# Minibinder design review: UPF0102 protein SAMN05421580_107168

The target was UPF0102 protein SAMN05421580_107168, from Paracoccaceae.

Target sequence: MGNDRRSTRGRMAHHAGLAAEAQVAQHYERAGFSILATRWRGQYGGEIDLIISRDGVVVFVEVKHSATHASAAEHLLPKQLNRIALSAEEFVAARPELAATDMRLDLALVDQRGVIEIVENAHIFG

Starting binder: SKEDEEEENMLIFLRIHRKTAKVAKQVRKNVAEARKDGKVKAGGKEYTIEELMKILKSAESEFEKIKANLKKLSQAELKAKLEKVQKTLKELQ

Here is the predicted structure of the unmutated complex.
């Protein structure tokens, strides 16, 4: 068996990302949201980490996990936002029951200690 | 890039289509509430149920035509076509 620290680090980073997404999902569930989808991608857009709903609002959540909240926020690029927005529109378009729902994008910043900070309405759906 | 333009056009299309779906839902709600006399007020005018449903169906047909030609339309052409459909539905508000 090879001693490959890069392979171990990759598995640890993957599990940390999944843990952060699960923590964020649980955070929203305690606030009364229902989970509609995780790691969902439309035909044209990018991957959305978490899709949730409550009281006529569908919230698309991007989860960023880094050493600090500021460092996590630096990873959200305008082009990534556009691709997320495209997938969000595709998600709603495919679901007639959501045709008139309000859409919101939240940024969930998770630091090294697992502390969650939510930036609500991090993007405006025009 | 060409891919960026196509993605942006699809986003514009889906956004506008979603906004008109909100108008369509309100119209259908008004139709359900007006069953007694068969007339519905929309945008300060009075319509029959048949007239409103024809308008909604025509708008959806136009959206389908626009979607089918997205790759052939410039952004300006796309916005012009979408604005025409939006105007028709906005008059029902």
């Amino acid at each position: 068996m090879g001693n490959d620290r890069r392979s171990t680090r990759g598995r640890m980073a993957h599990h940390a990302g999944l843990a952060a997404e699960a923590q964020v999902a649980q955070h929203y569930e305690r606030a009364g949201f229902s989970i509609l989808a995780t790691r969902w991608r439309g035909q044209y857009g990018g991957e959305i980490d978490l899709i949730i709903s409550r009281d006529g609002v569908v919230v698309f959540v991007e989860v960023k996990h880094s050493a600090t909240h500021a460092s996590a926020a630096e990873h959200l690029l305008p082009k990534q936002l556009n691709r997320i927005a495209l997938s969000a529109e595709e998600f709603v378009a495919a679901r007639p029951e959501l045709a008139a729902t309000d859409m919101r994008l939240d940024l969930a910043l998770v630091d090294q200690r697992g502390v969650i900070e939510i930036v609500e309405n991090a993007h405006i759906f025009g | 890039s060409k891919e960026d333009e196509e993605e942006e056009n699809m986003l514009i299309f889906l956004r506008i289509h979603r906004k008109t779906a909100k108008v369509a839902k309100q119209v259908r709600k008004n139709v359900a509430e007006a069953r007694k006399d068969g007339k519905v007020k929309a945008g300060g005018k009075e319509y029959t149920i048949e007239e409103l449903m024809k308008i909604l169906k025509s708008a959806e047909s136009e959206f389908e035509k626009i979607k089918a030609n997205l790759k052939k339309l410039s952004q300006a052409e796309l916005k012009a076509k979408l604005e025409k459909v939006q105007k028709t539905l906005k008059e029902l508000q």

All structures here were computed, so every effect on binding is a prediction rather than a measurement.

## The target helix, from K79 to E90

The first candidate combined L14→R and R18→F in the binder's first helix. L14 had packed against target E89 and E90, while R18 formed a salt bridge with E89 and rested on M103. Predicted affinity decreased sharply relative to the start. No reliable binding pose emerged; losing either the leucine's packing or the arginine's charge pairing could have been responsible.

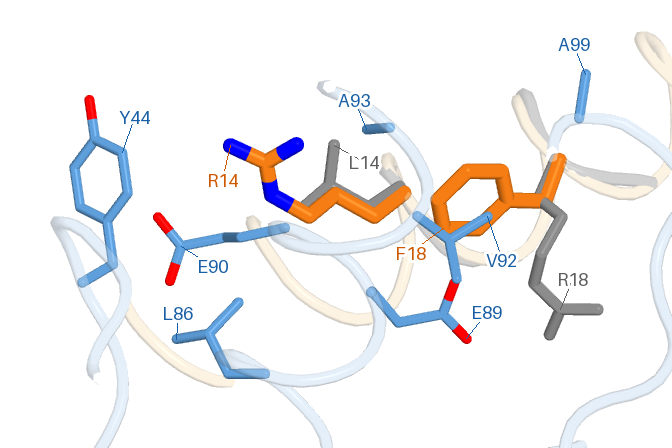
L14→R and R18→F overlaid on the earlier pose near target E89 and E90, with old side chains gray, new ones orange and target residues blue. Dashes in these pictures mark polar contacts in a single prediction; a bond that most other predictions lack is treated as absent in the text.

The next candidate carried only L14→H, replacing the leucine that lay on target E89 and E90. The modelled interface deteriorated badly, and the binder could not be placed with confidence. A polar ring probably substituted poorly for leucine against the hydrocarbon stems of those glutamates.

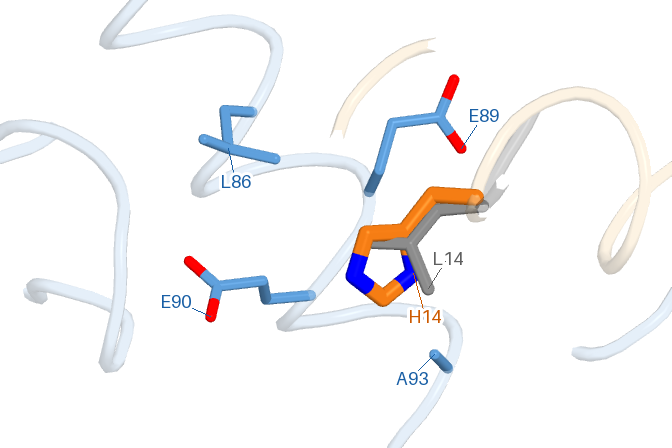
L14→H beside target L86, E89, E90 and A93.

D4→W and R15→K replaced, respectively, a salt bridge partner of target K79 and a residue touching target G126. The pair was predicted to be tolerated, without a clear gain, so the starting design stayed. W4 made no steady contact, and K15 packed against target E89. The K79 bridge seemed dispensable, unless the two changes offset each other.

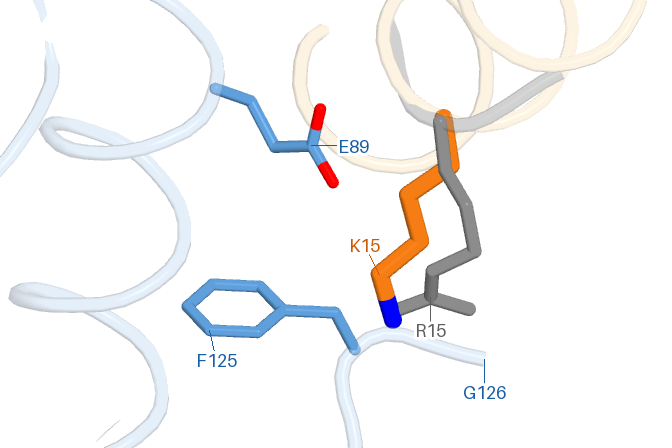
R15→K with target E89, F125 and G126.

H17→R changed a first-helix residue that had no consistent contact with the target. Predicted affinity increased, making this the best design so far. R17 had no steady contact in this model either, but binder R18 gained a hydrogen bond to the backbone of target T101, and binder A21 now packed on target A100. The benefit may have come indirectly, through better seating against that loop.

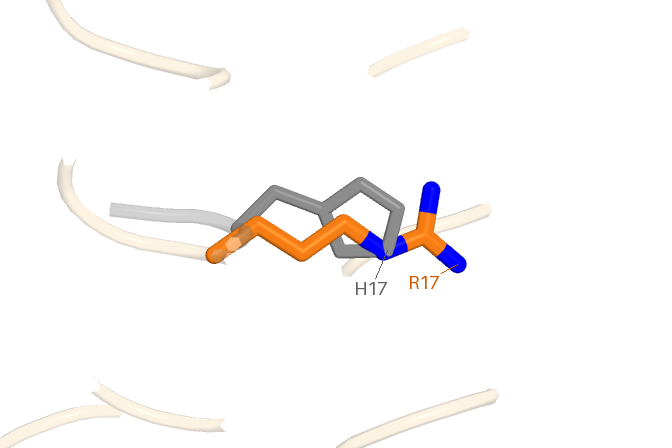
H17→R, with no target residue near enough to be drawn.

With R17 in place, L11→I altered the binder residue lying against target A85 and L86. This was predicted to be severely damaging, and left no dependable pose. Isoleucine is also hydrophobic but branches closer to the backbone, which suggests that shape mattered here.

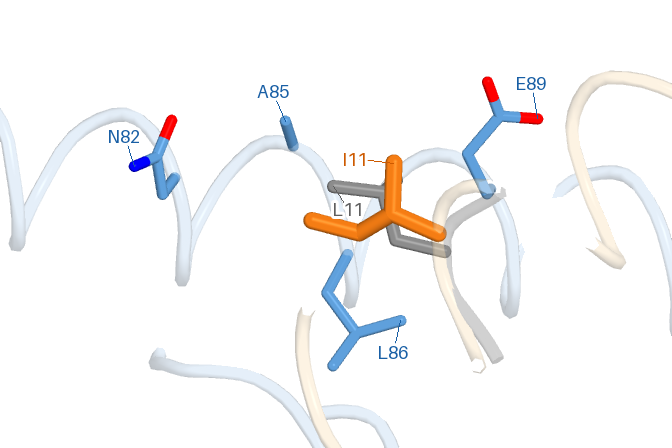
L11→I facing target N82, A85, L86 and E89.

Another candidate paired E7→K with L14→E. Binder E7 had formed a salt bridge with target R83 and packed on L86, while L14 covered target E89 and E90. A large decrease in predicted affinity followed, and the binder's placement became uncertain. Each change brought like charges together, so repulsion at either site was plausible.

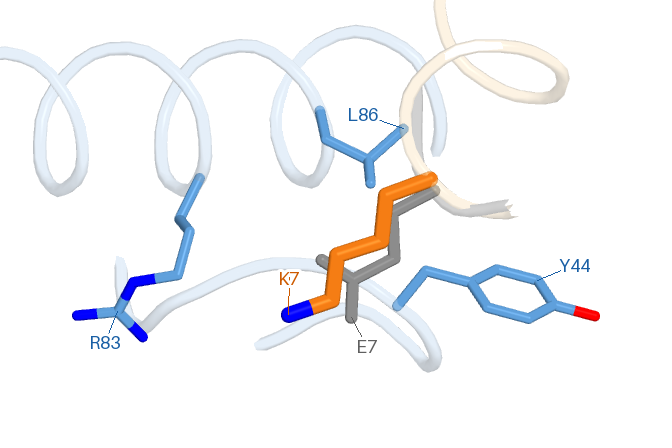
E7→K near target Y44, R83 and L86.

## Between target E89 and M103

R18→A shortened the binder side chain that paired with target E89, hydrogen-bonded to the T101 backbone and packed on M103. The modelled interface deteriorated severely, with no convincing docked arrangement. Arginine apparently tied the target's helix, loop and strand together in a way that alanine had neither the reach nor the charge to match.

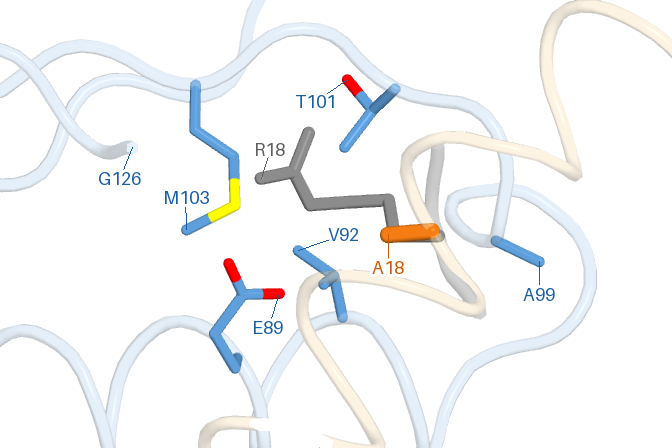
R18→A overlaid on the earlier pose, among target E89, T101 and M103.

R15→Y and R18→L together changed the binder's contact with target G126 and its link to E89, T101 and M103. Predicted affinity fell far below that of the best design so far, and no pose could be trusted. Leucine cannot supply arginine's polar bonds, a likely cause, although the tyrosine's share was not separated.

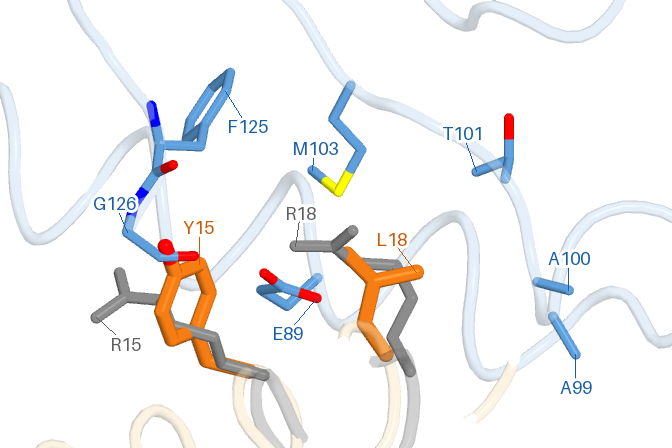
R15→Y and R18→L overlaid on the earlier pose, near target E89, T101, M103 and G126.

## Around target Y44, N82 and L86

E7→Y and M10→Y introduced two aromatic rings where binder E7 had engaged target R83 and L86, and M10 had lain against target Y44 and L86. The combination was predicted to be highly damaging. The complex could not be modelled reliably, perhaps because a salt bridge was lost or because the rings crowded the space around L86.

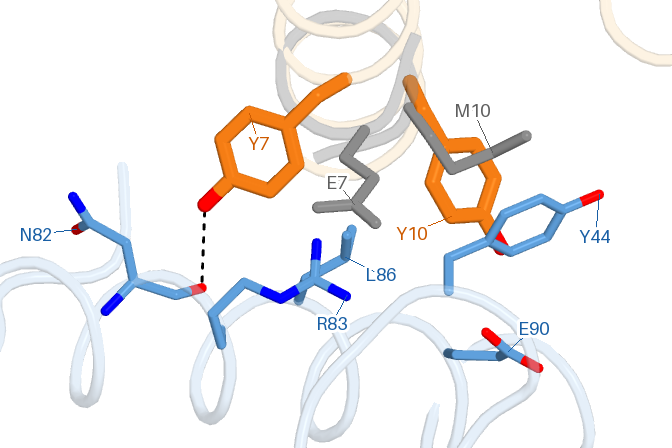
E7→Y and M10→Y beside target Y44, R83 and L86.

E8→M and T20→V made two first-helix positions more hydrophobic; neither had been in steady contact with the target. The modelled interface improved, and both changes joined R17 in the best design so far. M8 only grazed target N82, and V20 found no regular partner, so the contacts did not explain the gain or assign it to either change.

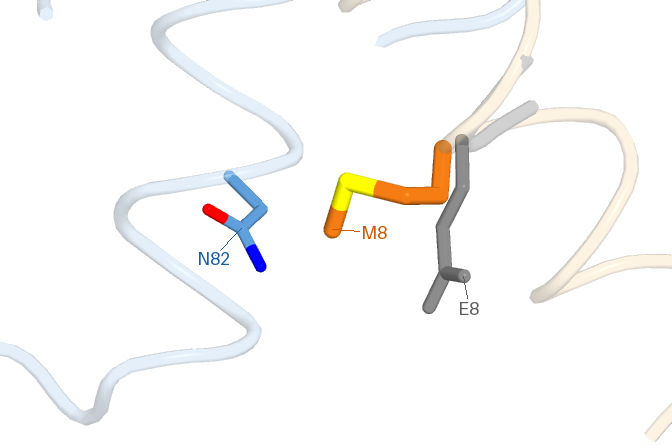
E8→M next to target N82.

## The interface edges: target D102, R83 and G126

K22→L replaced a binder lysine that packed on target A100 and D102 and formed a salt bridge with the latter. Predicted affinity decreased steeply. L22 retained only the A100 contact. Elsewhere, binder R18 lost its bond to target T101 and binder A21 left target A100, although binder R15 gained packing and a backbone hydrogen bond with target F125. The D102 bridge had probably held this stretch of helix against the target loop.

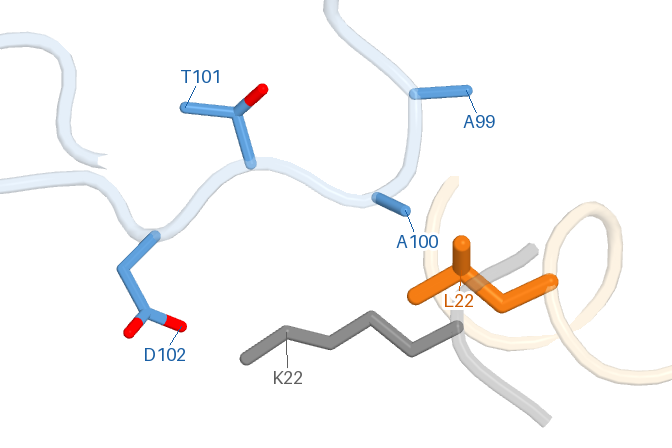
K22→L with target A99, A100, T101 and D102.

E7→H changed the binder glutamate that met target R83 and L86. The modelled interface deteriorated greatly. H7 packed against target Y44 and L86 but made no salt bridge, suggesting that ring packing could not replace the charge pairing with R83.

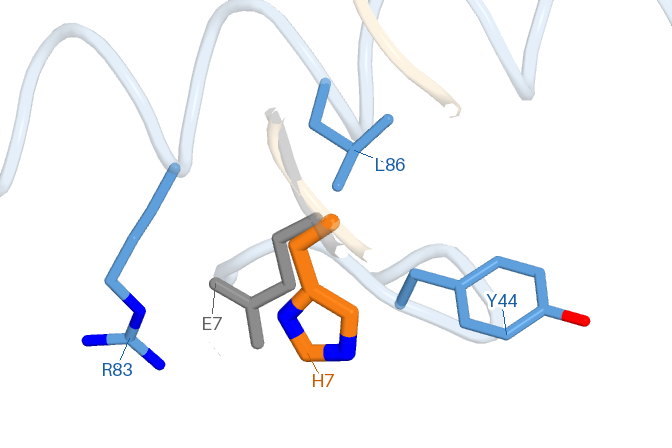
E7→H among target Y44, R83 and L86.

K19→R kept the positive charge of a binder residue that hydrogen-bonded to the backbone of target G126. Predicted affinity was essentially unchanged, and K19 was retained. Arginine made the same bond, so either long, basic donor seemed adequate.

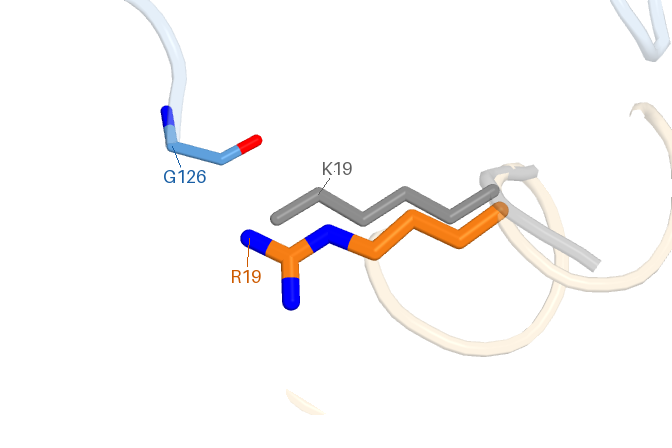
K19→R beside target G126.

## The central patch around target L86 and E89

E7→D shortened the binder acid contacting target R83 and L86, while L14→F enlarged the residue over target E89 and E90. Together they were predicted to be strongly damaging. D7 kept both contacts, and F14 reached target Y44, L86 and A93 as well as the glutamates, but binder A21 lost target A100. The broader packing did not explain the decline; the bulkier ring or the shorter acid may have shifted the helix.

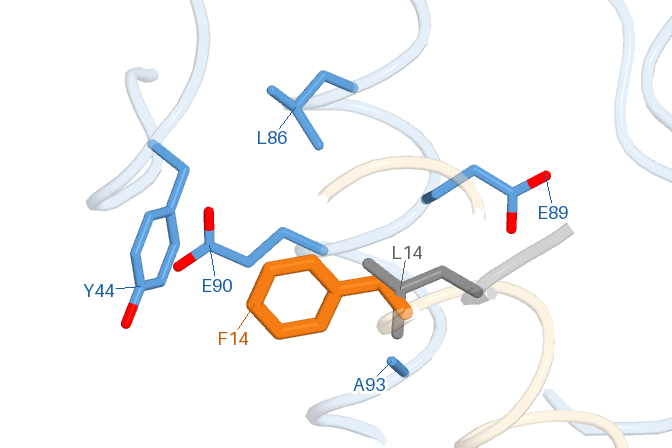
L14→F against target Y44, L86, E89, E90 and A93.

M10→E placed an acid where the binder's methionine had touched target Y44 and L86. Predicted affinity decreased markedly, and no credible pose remained. Burying a charge against aromatic and aliphatic side chains was probably costly.

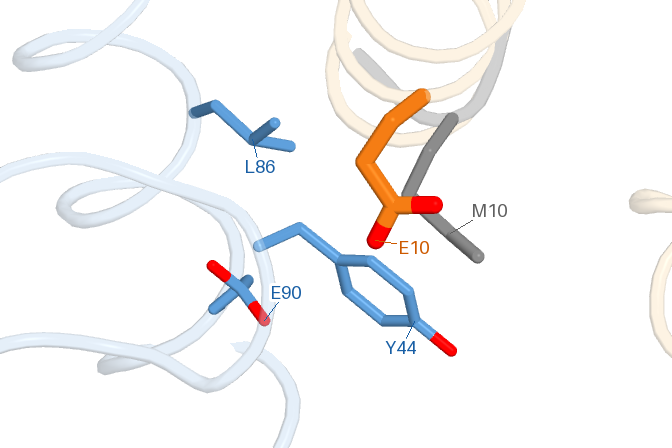
M10→E overlaid on the earlier pose, near target Y44, L86 and E90.

R15→M changed the binder residue resting on target G126, and came with L73→S in a binder loop that had no steady target contact. This candidate was predicted to be advantageous and became the best design so far. M15 packed on target E89 as well as G126, while S73 still had no stable partner. The added packing might account for the gain, but neither change was tested alone.

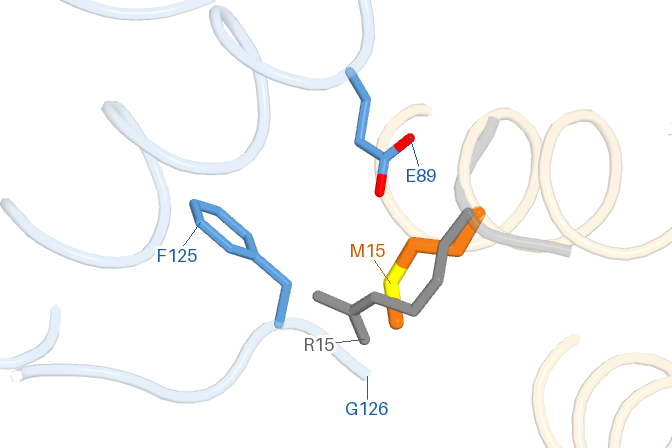
R15→M with target E89, F125 and G126.

L11→N and L14→Y replaced the binder leucines covering target A85 and L86, and E89 and E90, respectively. The modelled interface deteriorated drastically, leaving the binding arrangement unresolved. A polar amide at 11 and a large ring at 14 could each have disrupted the close fit that the leucines provided.

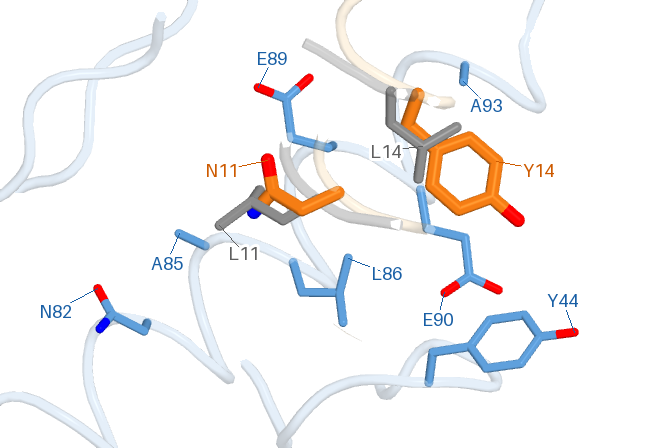
L11→N and L14→Y along target A85, L86, E89 and E90.

## The whole interface

The best design overall carried E8→M, R15→M, H17→R, T20→V and L73→S. Its predicted affinity was far higher than the starting binder's, and its interface was modelled with confidence. In this complex, binder R17 did reach the target, packing on A93 and A99 and hydrogen-bonding to the A99 backbone.

Final binder: SKEDEEEMNMLIFLMIRRKVAKVAKQVRKNVAEARKDGKVKAGGKEYTIEELMKILKSAESEFEKIKANLKKSSQAELKAKLEKVQKTLKELQ

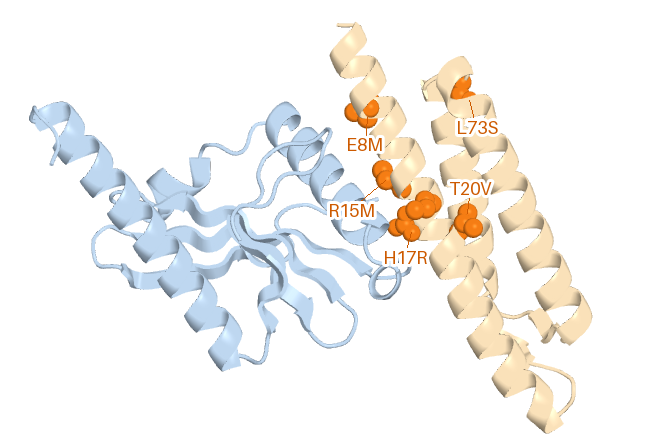
The final complex, with the target pale blue, the binder pale orange and side chains that differ from the start as orange spheres.

The predictions favored a single binding helix with a closely fitted nonpolar center: binder M10 on target Y44 and L86, L11 on A85 and L86, and L14 on E89 and E90. Around it they favored three charge pairs, joining binder E7 to target R83, binder R18 to target E89 and binder K22 to target D102. Arginine suited position 18 because it could apparently reach target T101 and M103 as well.

Toward the edges, the models preferred arginine at binder position 17, accepted lysine or arginine at 19, and left room for variation at 4 and 15. M8 with V20, and M15 with S73, were supported only as pairs. The predictions argued against removing the three charge pairs, against placing charged, polar or aromatic residues in the nonpolar center, and even against exchanging L11 for isoleucine, though several of these warnings rested partly on combined changes.